We begin with a nanobody designed against a glutaredoxin family protein. Every structure and binding outcome we will discuss is a prediction, with no experimental measurement behind it.

Here is the target: MVNAMASLTLYGRAWCHLCDDMRTALAPLLAEYGAQLEVIDIDADPSLEARYNDWVPVLVHEGVELCHYHLDEARVRAALAGHHATPPR

And here is the starting binder: QVQLQESGGGTVQPGGSLKLSCSAAPETFRRTPVMGWFRQAPGQEREFVAGIVISTGTTYYADSVKGRFTISRDNAMNAVYLQMNSVKAEDTAVYYCAALVPEIRGGRLLLTMYWGQGTQVTVSS

Co-folded model of the target and the binder:
Amino acid sequence: MVNAMASLTLYGRAWCHLCDDMRTALAPLLAEYGAQLEVIDIDADPSLEARYNDWVPVLVHEGVELCHYHLDEARVRAALAGHHATPPR
Amino acid sequence: QVQLQESGGGTVQPGGSLKLSCSAAPETFRRTPVMGWFRQAPGQEREFVAGIVISTGTTYYADSVKGRFTISRDNAMNAVYLQMNSVKAEDTAVYYCAALVPEIRGGRLLLTMYWGQGTQVTVSS
């Protein structure tokens, strides 16, 4: 098995300044580690809204929350540390 | 579809200098929040070298190049540069320009790294 490129998921919503701030703060970290980010609007899925409504933005890696409201750079770096950028096959 | 084009690679002596350039299509440059440089030596994984936030000019460096390399941008030319000074043998690698590009897939926003074709830098005495 080749190593998968690291991927983070940001659960947020439209017109959300904290969500925009977290995405902006994430961009340099994504670039540094060669990781990708998927941004999911919780209002498009009732189960996600029920789960995350009071907590957005929520940043998740492999099913585990890294942080919410504000970026925790140390936790993000720790999660990404095993995922150095790898050339596409 | 060519979105990133590197240039400036070549052979340089230890202690010397070299400047790499990466031009991007204007629409890529306008949309990307971050561009940067990675490198890959034979038999090794691609490693981060330097990055720059396009809107603010804020820069980030790998510890191994800090103080020796400088990344910069030229928003008018849709380009980023890597000034390599005080080069060492361990800097020998293929250097890749990279851009974090937002795109919509299946109604979702993805921020994904795109890579250039690479330019060879060889440090030899």

Numbering runs sequentially along each chain, without an antibody scheme. The binder's CDR3 loop lies along a target strand, where its Leu109 and Leu111 form backbone hydrogen bonds with Val39 and Leu37, and its Arg108 makes a salt bridge with Glu38. Binder Val34, Tyr60, Leu100 and Met113 cover the neighboring helix, while the framework reaches the target's tail.

## Round 1: V53R and M113R

We change the binder by V53R and M113R, and predicted binding is severely impaired. In the parent, meaning our best design so far, Val53 of CDR2 grazes target Pro28, and Met113 rests on Ala31 and Gly34. Charged arginines may suit these uncharged surfaces poorly, but the variant has no reliable placement, and we cannot separate the replacements.

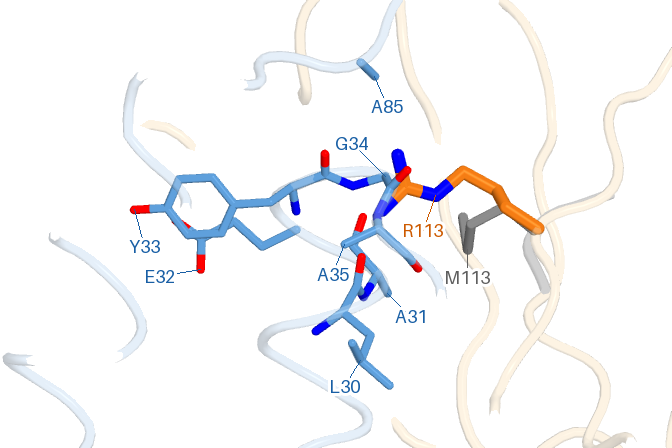
M113R laid onto the parent's pose near target Ala31 and Gly34, with the old side chain gray, the new orange and target residues blue. Only one of the repeated predictions is pictured each time, with dashes for its possible hydrogen bonds; some don't hold up in repeat predictions, and the text doesn't count them.

## Round 2: T32V and P33L

Against the target, the T32V and P33L variant is predicted to perform better than the parent. In CDR1, position 32 makes no lasting contact either way, and Leu33 gives up proline's contact with target Ala27. The contacts don't explain the gain. We carry both replacements forward.

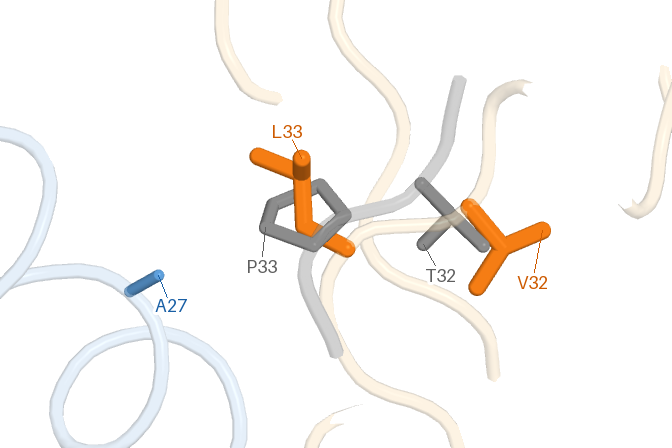
T32V and P33L, shown with target Ala27.

## Round 3: L100Y and L111M

With L100Y and L111M, the binder's modelled hold is far weaker. Both CDR3 leucines lean on target Leu30 in the parent, with Leu100 also meeting Ala27 and Leu111 meeting Leu37. The variant finds no convincing pose, perhaps because this hydrophobic cluster depends on side-chain shape.

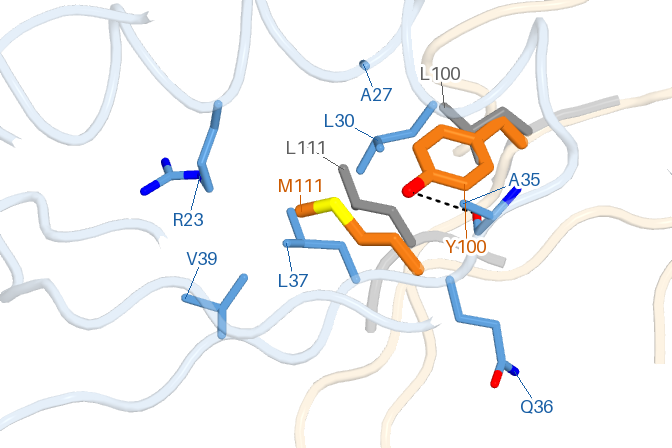
L100Y and L111M near target Ala27, Leu30 and Leu37.

## Round 4: L111G and M113Y

Now come L111G and M113Y, and a large loss in predicted binding follows. Glycine removes the side chain that covers target Leu30 and Leu37, while tyrosine brings a bulky ring to the position facing Ala31 and Gly34. Either could hurt, and there is no dependable pose to inspect.

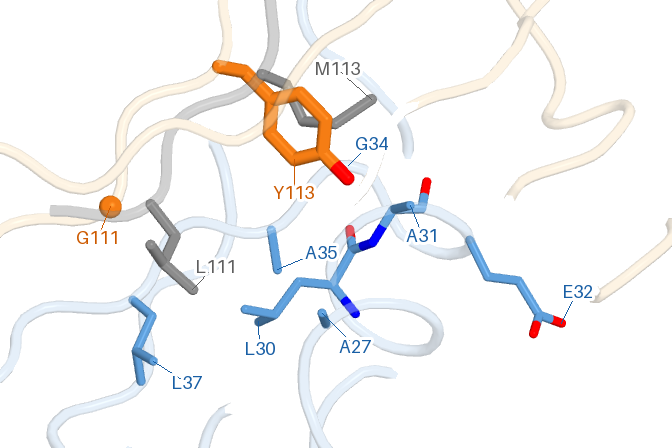
L111G and M113Y near target Leu30, Ala31, Gly34 and Leu37.

## Round 5: L100Y

On its own, L100Y performs far worse than the parent in the prediction. So this replacement is enough to leave the binder without a settled pose, even with Leu111 intact. The space against target Ala27 and Leu30 probably fits leucine but not a large, rigid ring.

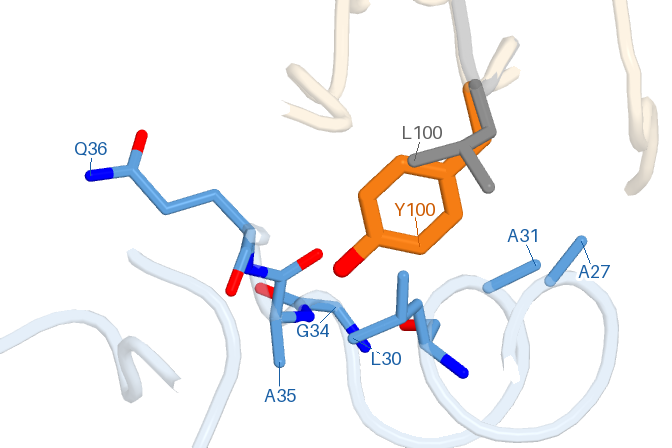
L100Y laid onto the parent's pose beside target Ala27 and Leu30.

## Round 6: M113Q

In the M113Q variant, the computed hold is essentially unchanged. Glutamine stays against target Gly34 and trades the Ala31 contact for a hydrogen bond to the Leu30 backbone. Framework Tyr96 and Trp115 also gain contacts. A flexible, neutral side chain seems acceptable here, but without a net gain, Met113 stays.

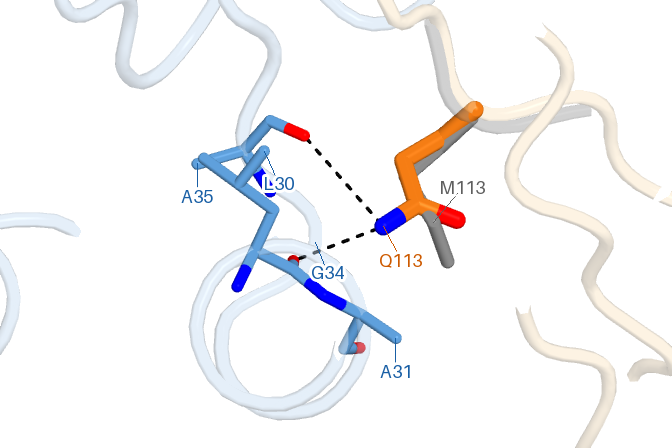
M113Q with target Leu30, Ala31 and Gly34.

## Round 7: L109R

We alter CDR3 by L109R, and predicted binding declines. Arginine keeps both the backbone bond and the packing with target Val39, although binder Glu45 loses touch with His84 elsewhere. Val39 may prefer a hydrophobic neighbor, but the local contacts offer no clear explanation.

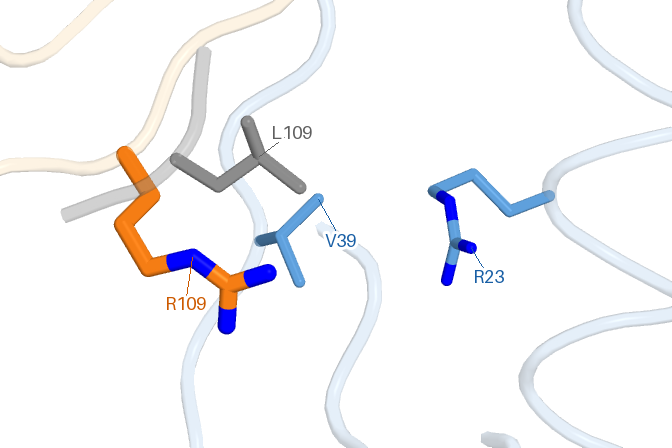
L109R beside target Arg23 and Val39.

## Round 8: L100F and L109Y

The L100F and L109Y variant is expected to fare far worse than the parent. Rings replace the leucines facing target Ala27 and Leu30 on the helix and Val39 on the strand, and the binder's placement becomes uncertain. This echoes L100Y, though Tyr109 may contribute.

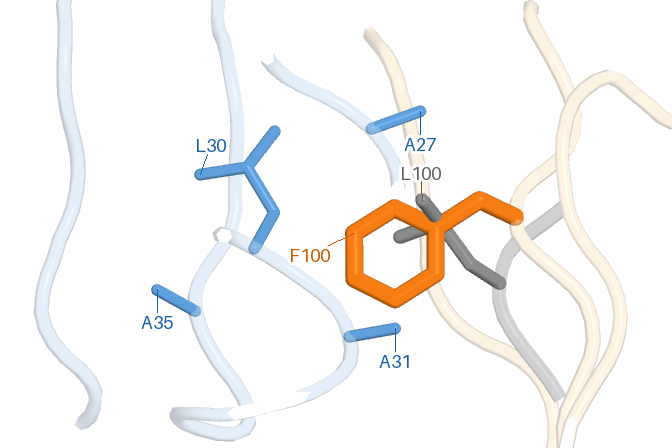
L100F near target Ala27 and Leu30.

## Round 9: Y60V and L110S

With Y60V and L110S, the predicted grip is much weaker. In the parent, Tyr60 of CDR2 covers target Pro28, and Leu110 lies against Glu38. Valine now only brushes Glu32, and serine hardly reaches Leu37 and Glu38. The smaller side chains apparently surrender packing that new contacts from framework Phe38 cannot repay.

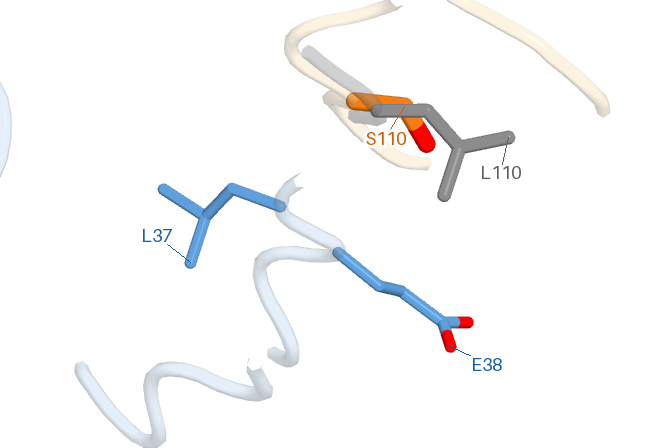
L110S beside target Leu37 and Glu38.

## Round 10: R108K and L110S

Next the binder takes R108K and L110S, and computed binding suffers. Lysine keeps the positive charge, yet loses the salt bridge to target Glu38 and merely skims Val39. Serine again loosens the contact with Glu38. Notice that conserving a charge need not conserve an interaction.

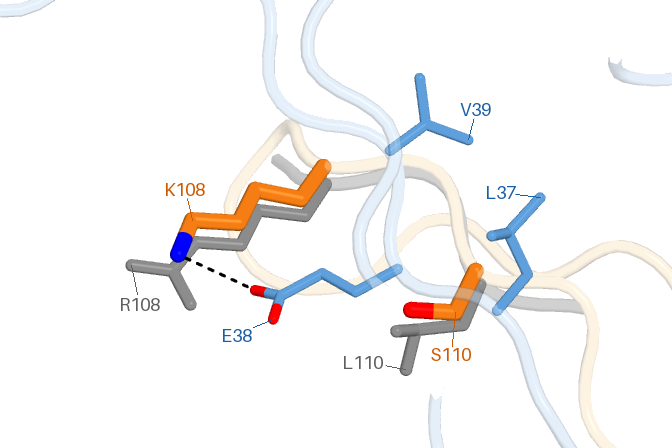
R108K and L110S along target Leu37, Glu38 and Val39.

## Round 11: L111E

The L111E variant is predicted to outperform the parent. Glutamate lets go of target Leu30, keeps the backbone bond and packing with Leu37, and adds a salt bridge to Arg23. Elsewhere, binder Tyr60 gains a hydrogen bond to the Pro28 backbone, and Thr112 gains one to Gln36. Pairing with the nearby positive charge plausibly drives the gain, and Glu111 joins the parent.

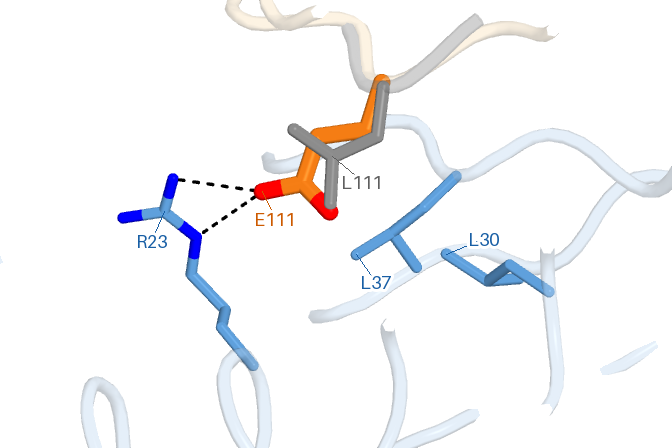
L111E with target Arg23, Leu30 and Leu37.

## Round 12: L110V and E111F

In the L110V and E111F variant, the modelled hold is far weaker. Valine still meets target Glu38 and adds Gln36. Phenylalanine nestles against Arg23, Leu30 and Leu37, but the salt bridge disappears, as do the hydrogen bonds from binder Tyr60 and Thr112. Extra packing seems a poor substitute.

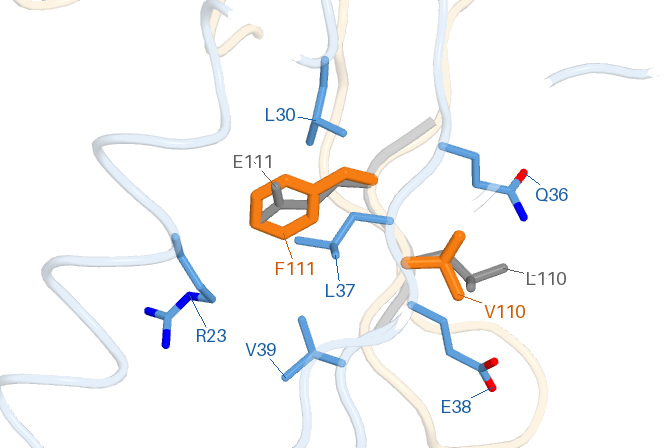
L110V and E111F near target Arg23, Leu30, Leu37 and Glu38.

## Round 13: L100M and L110N

We introduce L100M and L110N, and predicted binding falls sharply, leaving no trustworthy pose. Methionine is more flexible than the leucine facing target Ala27 and Leu30, and asparagine is more polar than the one against Glu38. Either difference might be responsible.

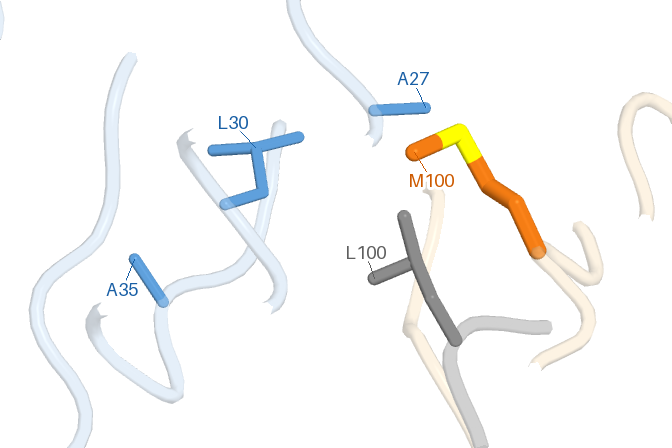
L100M near target Ala27, Leu30 and Ala35.

## Round 14: E111K and M113T

The E111K and M113T variant does worse than the parent in the prediction. The binder adopts a different pose: Lys111 pairs with target Asp41, and Thr113 hydrogen-bonds to Trp15 in place of methionine's contacts with Ala31 and Gly34. Repulsion from Arg23, glutamate's former partner, may encourage the move.

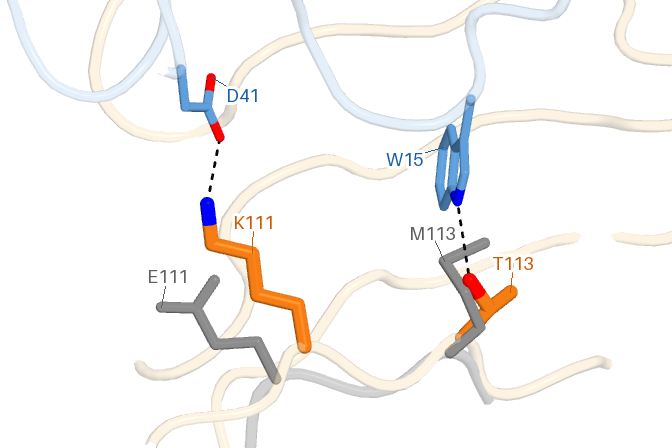
E111K and M113T with target Trp15 and Asp41, the parent laid onto the new pose.

## Round 15: L109F and E111Y

With L109F and E111Y, the expected hold is much weaker. Both backbone bonds to the strand survive, and tyrosine even hydrogen-bonds to target Arg23. But the salt bridge is gone, along with binder Arg108's packing on Glu38 and the Tyr60 and Thr112 hydrogen bonds. Backbone pairing alone appears insufficient.

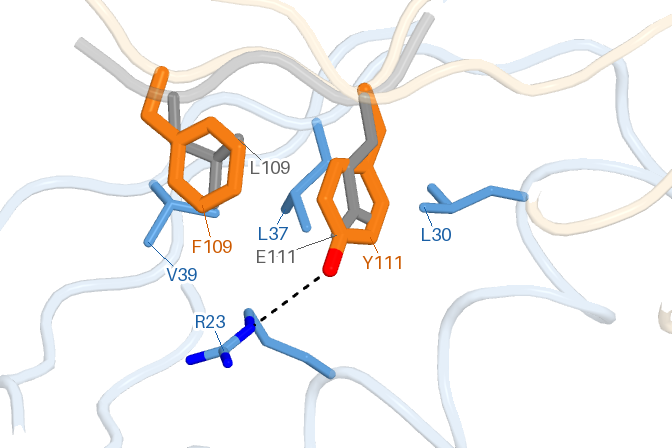
L109F and E111Y with target Arg23, Leu37 and Val39.

## Round 16: T112I

CDR3 is changed by T112I, and the predicted result is a severe impairment. Isoleucine lacks threonine's hydroxyl, and the hydrogen bond to target Gln36 gives way to a glancing contact. Binder Tyr60 also loses its bond to Pro28. Lost polarity, added bulk or both may be the cause.

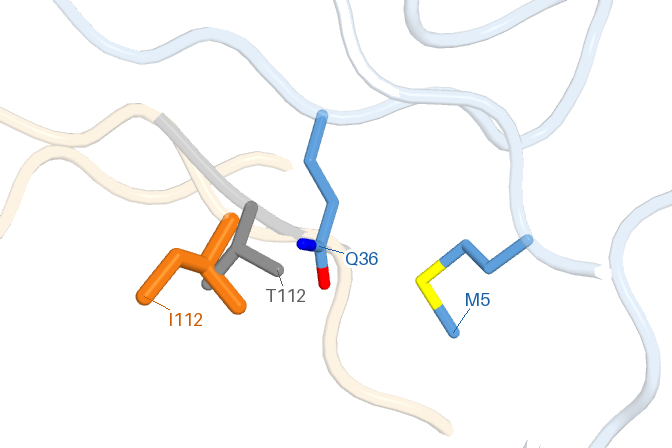
T112I with target Met5 and Gln36.

## Round 17: P102E and L110R

The P102E and L110R variant is computed to do better than the parent. Where binder Pro102 has no stable contact, glutamate forms another salt bridge to target Arg23. Arg110 lies against Glu38, as leucine does. Both charges suit their neighbors, so neither gets sole credit, and both are kept. Thr112's bond to Gln36 disappears here too, suggesting that its loss alone doesn't explain T112I.

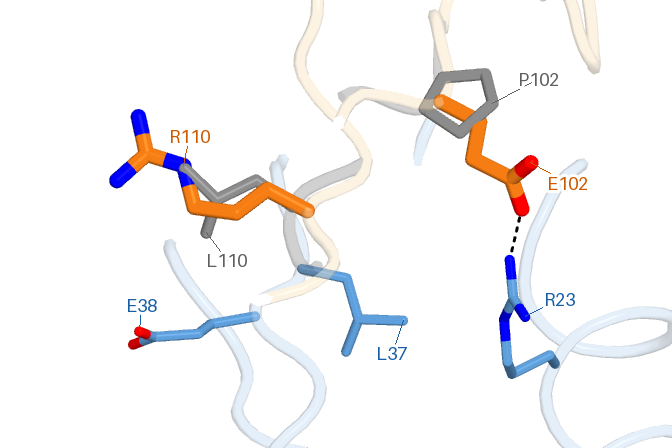
P102E and L110R with target Arg23, Leu37 and Glu38.

## Round 18: L109V

In the L109V variant, the predicted hold is weaker. Valine preserves the backbone bond and packing with target Val39 but lacks leucine's contact with Arg23, probably because it is shorter. Binder Arg108 also loses its packing against Glu38. Leucine stays.

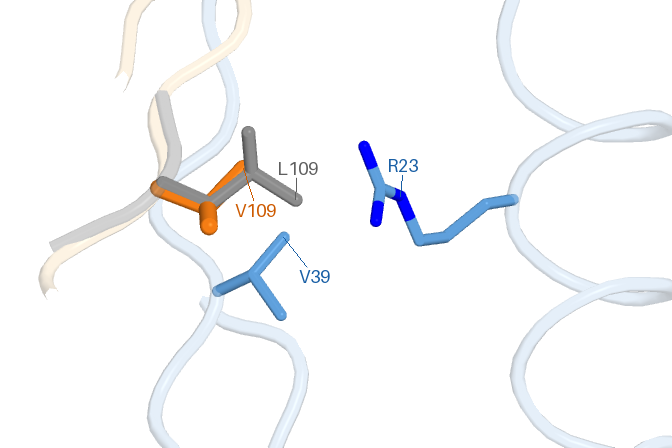
L109V beside target Arg23 and Val39.

## What this target asks of a binder

The best design overall comes from round 17. It carries T32V, P33L, P102E, L110R and L111E, has a confidently modelled interface, and is predicted to bind far better than the start.

Here is its sequence: QVQLQESGGGTVQPGGSLKLSCSAAPETFRRVLVMGWFRQAPGQEREFVAGIVISTGTTYYADSVKGRFTISRDNAMNAVYLQMNSVKAEDTAVYYCAALVEEIRGGRLRETMYWGQGTQVTVSS

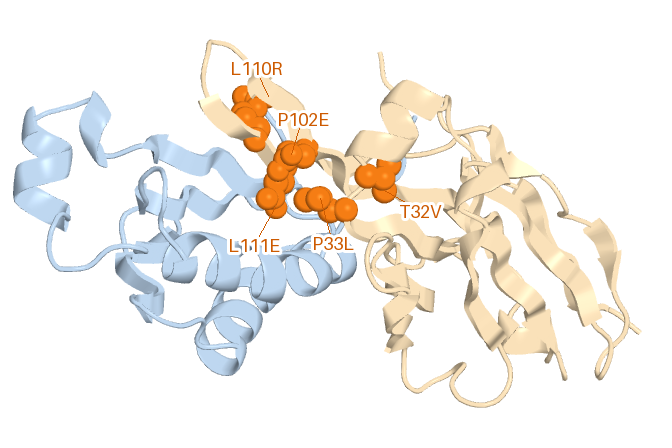
The whole final complex, with the target pale blue, the binder pale orange and the replaced side chains as orange spheres.

So what should you take away? The predictions favor a CDR3 that pairs its backbone with target Leu37 and Val39 and matches the charges nearby: glutamates at 102 and 111 for Arg23, and arginines at 108 and 110 beside Glu38. They favor leucine at binder positions 100 and 109, threonine over isoleucine at 112, and methionine or glutamine at 113. The binder's Val34 and Tyr60 cover the helix, its framework meets the tail, and the Val32 and Leu33 pair helps for unclear reasons.

They argue against tyrosine at 100 and against arginine or valine at 109. Less directly, because these replacements come in pairs, they discourage other departures from Leu100, small side chains at 60 and 110, lysine at 108, rings or positive charge at 111, and bulkier residues at 113.